The site on this nucleotidyltransferase family protein from a Deltaproteobacteria bacterium posed a problem of mixed chemistry. Nonpolar side chains such as F3, M38, F43 and L94 lay among charged ones such as R21, D34, E41 and R60, so a binder had to cover greasy surface without burying charges unpaired.

Target sequence: MRFMVIGGTFRDVAVRPASTRDIDVVLIDRKEIDPEAMAAEGFTRVAGSPHAWRYTSEGRTVDVEIAAVASSSEPAGPFSAAFKHGETRLVEGLRVSVPRIEDYVVLKLLAAAANRRRRARDLADVQGALEAFPERAATSLSIAGVRARLRDVYAVQGQRLKTLVALFRQVPRPARG

The starting design was a 74-residue minibinder that met the site mainly through three strands.

Starting sequence: MKYALLDMDPDDPKSKLYMAALLYQSGENKVAIKILFFRLDKDGNPVFYNPDLKKKIKVSKEIKDVVKENVKKR

Folding the sequences together gives this model.
Amino acid sequence: MRFMVIGGTFRDVAVRPASTRDIDVVLIDRKEIDPEAMAAEGFTRVAGSPHAWRYTSEGRTVDVEIAAVASSSEPAGPFSAAFKHGETRLVEGLRVSVPRIEDYVVLKLLAAAANRRRRARDLADVQGALEAFPERAATSLSIAGVRARLRDVYAVQGQRLKTLVALFRQVPRPARG
Amino acid sequence: MKYALLDMDPDDPKSKLYMAALLYQSGENKVAIKILFFRLDKDGNPVFYNPDLKKKIKVSKEIKDVVKENVKKR
């Protein structure tokens, strides 16, 4: 069974407190979420979002977004690039893919562009990544670095590239040094 | 039953409360996510609680082992 975790513990550095974090999972090999088991675990569906589940208890909220992948062998769309370049770990017989921080940032920008409702949260996650990897903020996570990765790895061109770069420019950079 | 740890970070740094999100196979080609809350005792072992944090709960050895192993990595 293969899946990719975009955030969470498989990253070396937590970007936000767990009680406010979205957990994004990409299911591979025709796996799907089990709605009865999710309900038994205390999740409810988020209205207007067929892939989102919410756990709420005692003032804590955990949102889980499950991107269903139709392919039996490959993640679809932009997740394919992140999966290809990610680190694969074997945990208790499960194959877990963890994207590189550069691909994490790209995926968050793509999500921010596609969904205005979650844009502020996705851009805050990008800011956390820059703060967690300050040496990369001047290199692979610079404006030029992210633009090049969007263009060269994700085949983003034209006005869409300009739009995504403009979103990334809105993210506050770490304090100078 | 096998669990993959998706997330395990402090829920509240002051209380040293942690939240773990665990992915598991709930059936043929089906998966679900379990949310668990725990604190570490003085020996570094996780002690799990119900969601209101008032009552300790028992969890399977598989869950304890996955959580304990990943606590050591941090």

Structures and the effects of mutations were all computed, with nothing measured by experiment. Each variant was made from, and compared with, the reference, meaning the best design up to that point. Below, target residues are labelled as such, and all others belong to the binder.

## Variant 1

D9A with N50T made binding more likely, by the model. On the first strand, D9 had held no steady contact, whereas A9 rested against target R21. Loop position 50 had no lasting contact either way. Elsewhere, L5 and N70 reached target L94 and M19 reached target R21, while N29 lost its hydrogen bond to target K31. The added packing may explain the gain, though neither mutation was tested alone. Both were carried forward in the new reference.

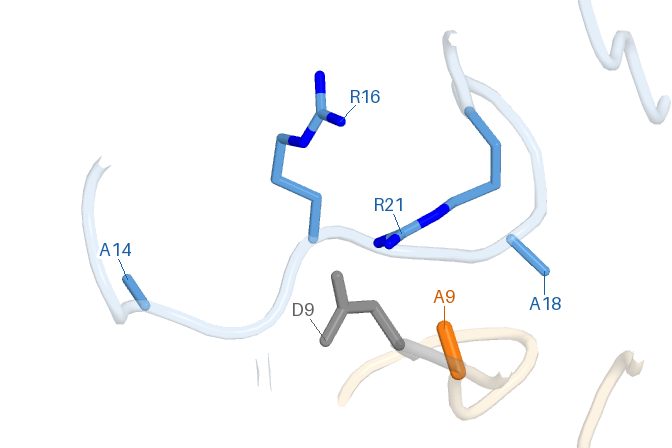
D9A near target R16, A18 and R21, with the old side chain gray, the new one orange and the target's residues blue. These views use one predicted model apiece and draw its polar contacts as dashes; a bond that most other predictions lack is treated as absent in the text.

## Variant 2

With K30M and A32L, the model judged binding much less likely. On the third strand, K30 had lain against target D34, and A32 against the helical target residues A37 and M38. The variant could not be placed reliably. Methionine removed a positive charge beside an acid, and leucine may have crowded the helix.

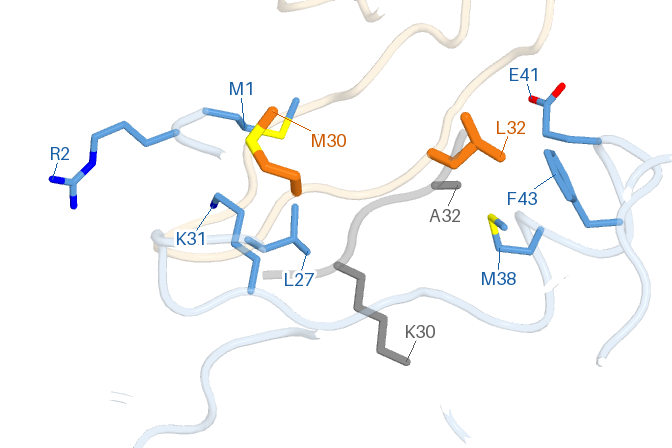
K30M and A32L laid onto the earlier pose, near target K31, M38, E41 and F43.

## Variant 3

The L6M and N70L variant was less likely to bind, by the model. L6, on the first strand, had touched target F3, I23 and V25; in a shifted pose, M6 met target T9 and I23. N70, in the binder's helix, had lain against target L94, but L70 only grazed target V91. L5 also left target L94, so uncovering that nonpolar side chain may have contributed.

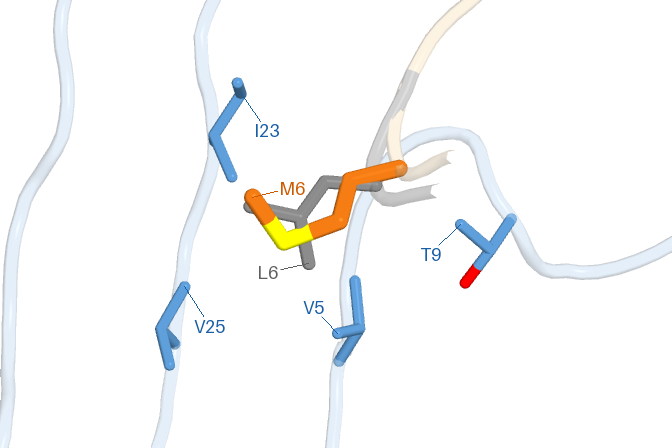
L6M near target T9, I23 and V25, with the old binder laid onto the new pose.

## Variant 4

Combining M8R, M19D and A32V sharply lowered the modelled likelihood of binding. M8 had only brushed target E92 and L94, while M19, on the second strand, had leaned on target A18 and R21. No dependable pose emerged. Charges replacing methionines could have been costly to bury, and valine, like leucine before it, may have been too bulky beside target A37 and M38.

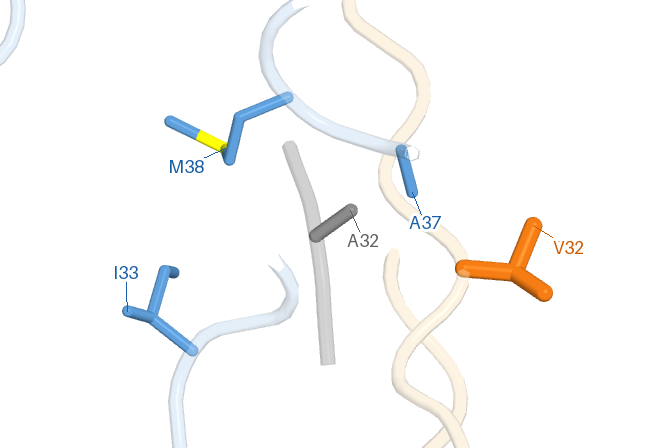
A32V laid onto the earlier pose, beside target I33, A37 and M38.

## Variant 5

V31L and P51E left the binder far less likely to bind in the model. V31 had touched target M1, K31 and I33 while its backbone hydrogen-bonded to target E32 and D34. P51 had only skimmed the target around E58 and R60. The binder's placement became uncertain. Leucine favors strands less than valine does and may have disturbed the backbone pairing, though the new loop charge could also have mattered.

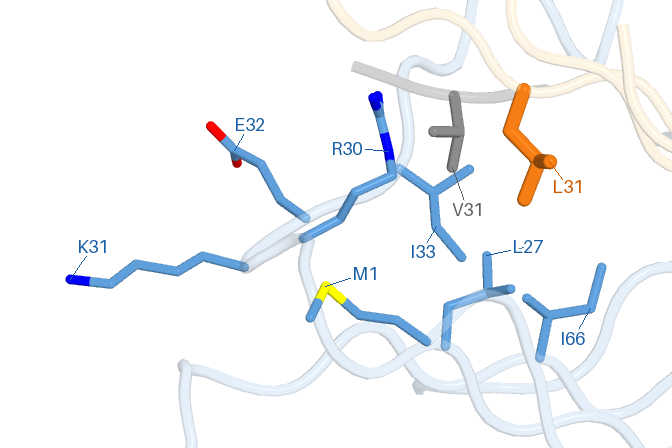
V31L among target M1, L27, K31, E32 and I33.

## Variant 6

After D7A and I33V, the predicted likelihood of binding was about the same. A7 kept contact with target I23 but gave up the salt bridge from D7 to target R21. V33, shorter by one carbon, still met target M38 and F43 but no longer target V64. Both lost contacts seemed dispensable, unless the mutations offset each other. The reference was kept.

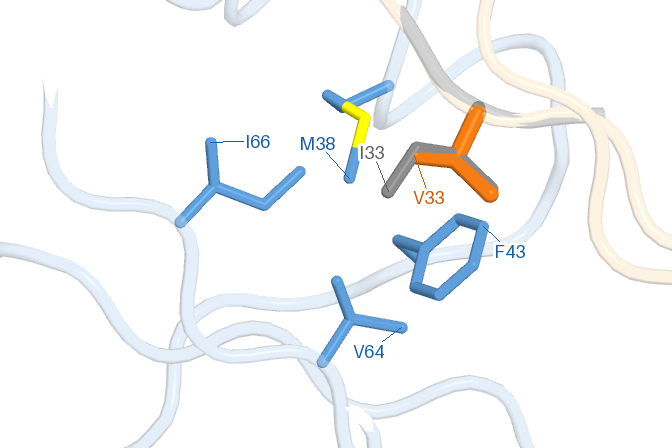
I33V near target M38, F43, V64 and I66.

## Variant 7

Pairing V31L with F37G made binding much less likely, by the model. F37 had rested on target Y55 and R60, and glycine removed that ring while loosening the third strand. The complex had no trustworthy arrangement. Since both V31L variants ended this way, suspicion fell on the leucine, although it was never isolated.

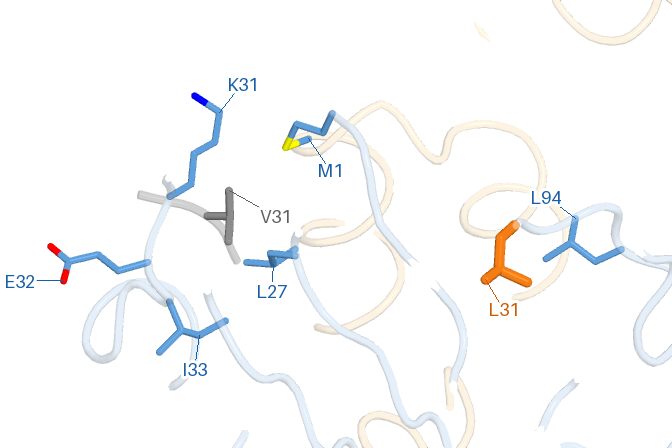
V31L laid onto the earlier pose, near target M1, K31, I33 and L94.

## Variant 8

A21E, S26D and K34E together gave a variant the model found far less likely to bind. A21 had barely reached target I23, S26 had hydrogen-bonded to target D34, and K34 had formed a salt bridge with target E41. No pose could be assigned with confidence. Repulsion was a plausible cause, since two of the new acids replaced partners of target acids.

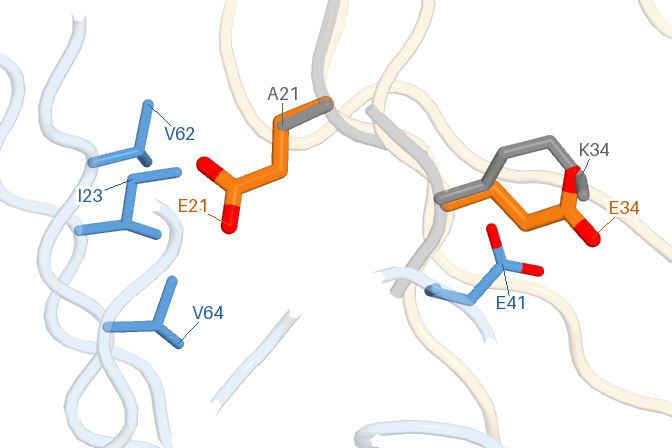
A21E and K34E laid onto the earlier pose, near target I23, E41, V62 and V64.

## Variant 9

The modelled chance of binding fell steeply with Y24D, V31I and I33L. Y24 had lain against target E41 and hydrogen-bonded to it, whereas D24 merely grazed target F3. I31 lost the backbone bonds to target E32 and D34 and met target A37, M38, E41 and F43 instead. L33 kept target F43 and V64 but traded target M38 for I23. S26 also let go of target D34. The new nonpolar contacts apparently could not replace the hydrogen bonds aligning this edge.

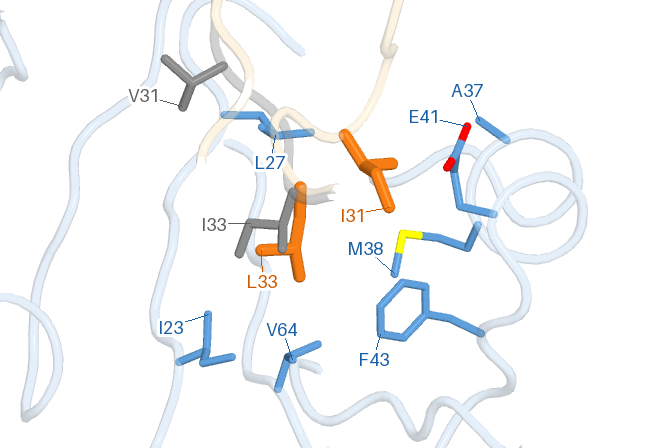
V31I and I33L near target A37, M38, F43 and V64, with the old binder laid onto the new pose.

## Variant 10

A9G with I33R was much less likely to bind, according to the model. Glycine removed the methyl group that had touched target R21, and arginine put a charge where I33 had nestled among target M38, F43 and V64. The binder found no convincing position. Burying a charge in that nonpolar patch seemed the likelier cause.

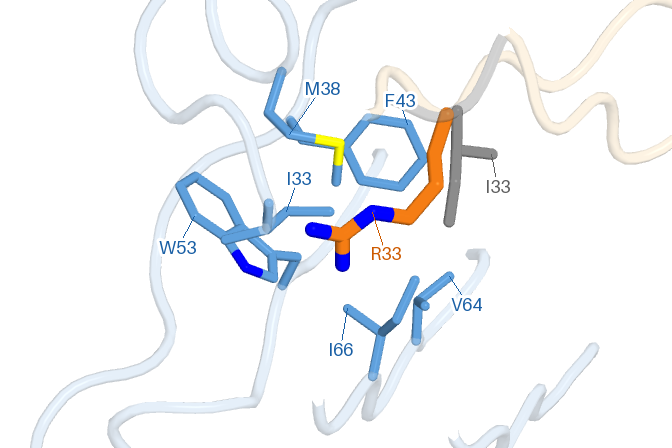
I33R laid onto the earlier pose, among target M38, F43, V64 and I66.

## Variant 11

For D11N, L23A and K30I, the prediction was a far lower likelihood of binding. D11 had made a salt bridge with target R60 and a backbone bond with target A18. L23 had covered target M1, F3 and L27, and K30 had flanked target D34. The pose was left unresolved. Two complementary charges and a nonpolar anchor went at once, so their effects could not be separated.

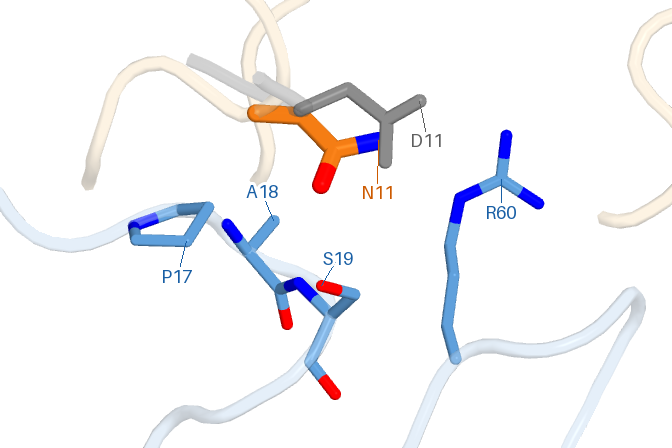
D11N laid onto the earlier pose, near target A18, S19 and R60.

## Variant 12

L5V, N70P and K73N made the binder more likely to bind, by the model. V5 and P70 both kept contact with target L94. K73 had lacked a steady partner, but N73 settled against target G93 and hydrogen-bonded to its backbone. R74 gained target E92, and M19 moved from target R21 to V62, while F37 left target Y55. The end of the helix seemed better seated on this target loop, though no single mutation could be credited. All three were carried into the new reference.

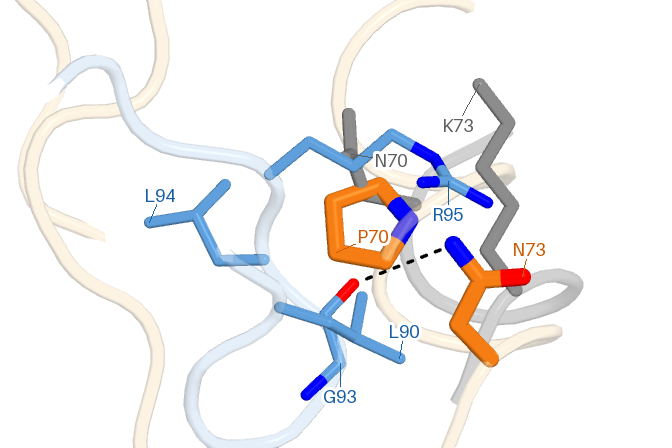
N70P and K73N beside target L90, G93, L94 and R95.

## Variant 13

With L6F and K30E, binding became much less likely in the model. The pose shifted, and F6 met target I23 and E92 instead of F3, while D7 lost its hold on target R21 and I23. E30 stayed beside target D34, now acid against acid. The larger ring may have displaced the first strand, with charge repulsion adding to the cost.

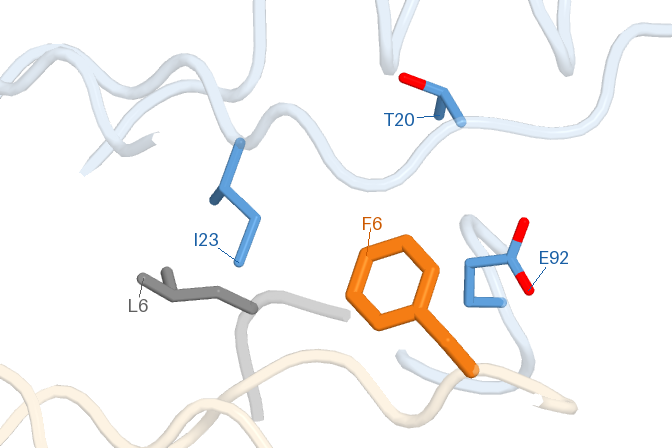
L6F near target T20, I23 and E92, with the old binder laid onto the new pose.

## Variant 14

The model rated A4I, L6I and D11V together as less likely to bind. Both isoleucines touched target F3, and I4 added target M1. V11, however, only brushed target R60, without the salt bridge D11 had made, and P10 lost its backbone bond to target A18. Those polar losses may have outweighed the extra packing.

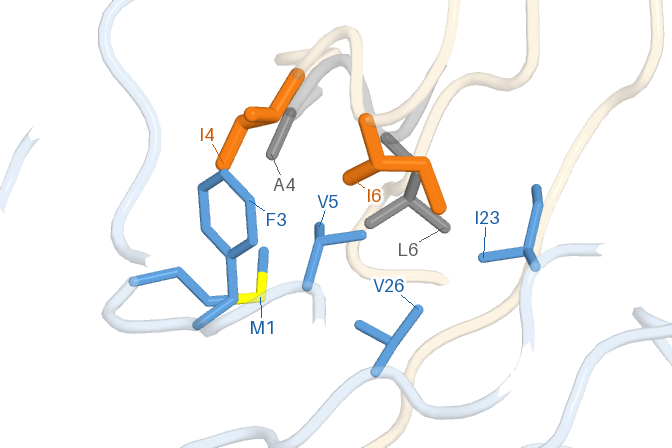
A4I and L6I near target M1, F3, V5 and I23.

## Variant 15

L6I with L53G lowered the predicted likelihood of binding. I6 extended from target F3 to V5 and I23, and G53 gave up a faint loop contact with target R60. A9 left target R21, and P10 again lost its bond to target A18. That loss in both L6I variants hinted that isoleucine repositioned the first strand.

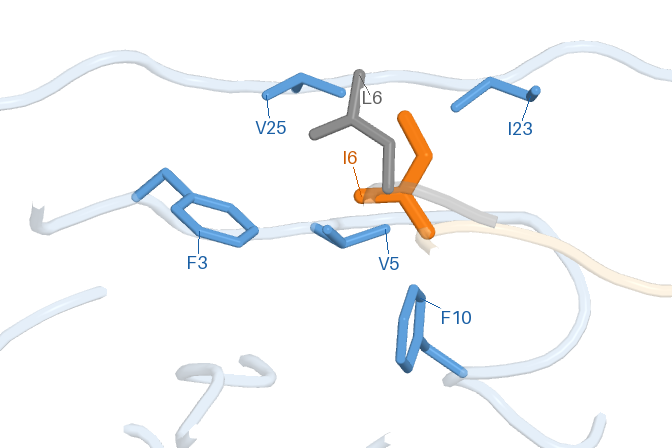
L6I near target F3, V5, I23 and V25.

## Variant 16

M19Y and P70A produced a variant less likely to bind, by the model. Y19 kept target V62 and exchanged target A18 for R21. A70 made no steady contact, and V5 also came away from target L94, while A9 left target R21. As in variant 3, exposing target L94 may have cost more than new contacts returned.

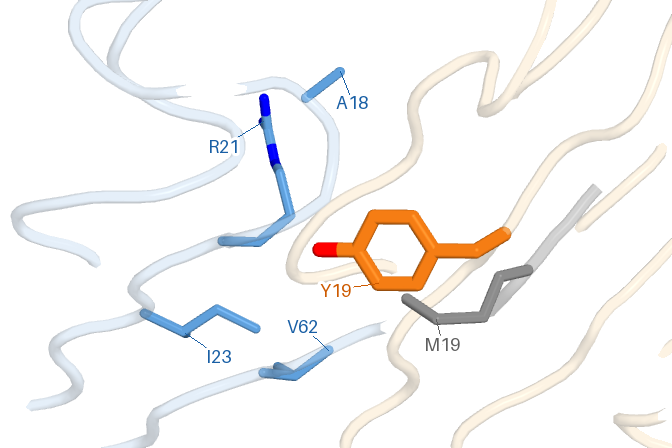
M19Y near target A18, R21, I23 and V62.

## Variant 17

A4N, V5K and F37E made binding far less likely, as modelled. A4 had touched target F3, V5 target L94, and F37 target R60. No reliable complex was predicted. Polar side chains probably suited the nonpolar partners poorly, and any attraction between E37 and target R60 did not compensate.

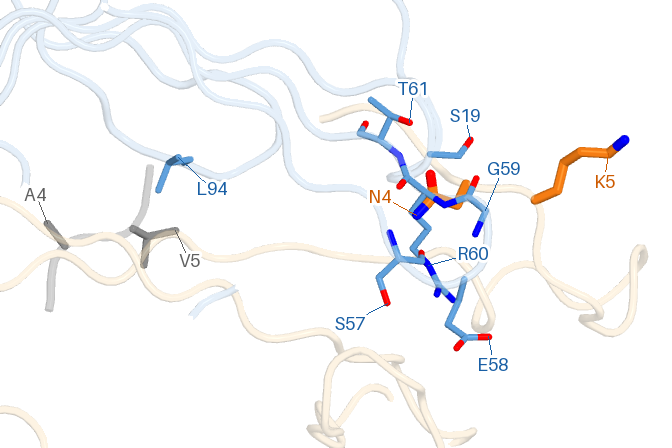
A4N and V5K laid onto the earlier pose, with target S19, E58, R60 and L94.

## What the predictions favored

Variant 12 was the best design overall, carrying L5V, D9A, N50T, N70P and K73N. By the model, it was much more likely to bind than the start, and its interface was predicted with confidence.

Final sequence: MKYAVLDMAPDDPKSKLYMAALLYQSGENKVAIKILFFRLDKDGNPVFYTPDLKKKIKVSKEIKDVVKEPVKNR

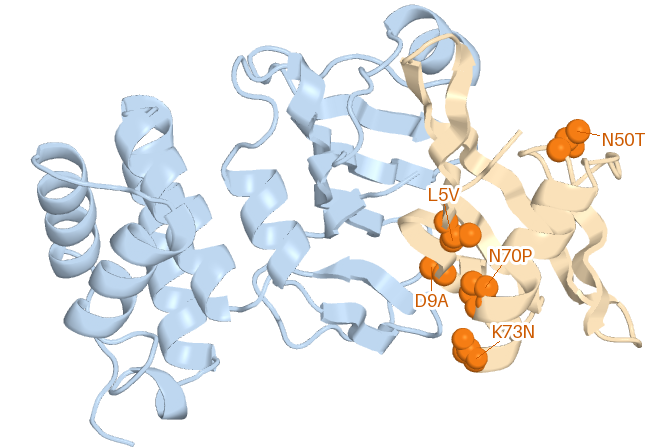
The final complex, with the target pale blue, the binder pale orange and side chains that differ from the start as orange spheres.

Because mutations always came in groups, preferences at single positions remained inferences. The predictions favored a third strand paired with the backbone of target E32 and D34, with valine at 31, a small alanine at 32, and isoleucine or valine at 33 against target M38 and F43. They also favored nonpolar cover from A4 and L6 on target F3, L23 on target M1 and L27, and V5 and P70 on target L94.

Around this packing, the favored designs matched the target's polar groups: K30 and S26 at target D34, Y24 and K34 at target E41, D11 at target R60, and N73 and R74 at target G93 and E92. The predictions argued against acids facing target acids, charges in nonpolar patches, larger side chains at 31 and 32, replacing L6, and extra packing bought at the cost of backbone hydrogen bonds.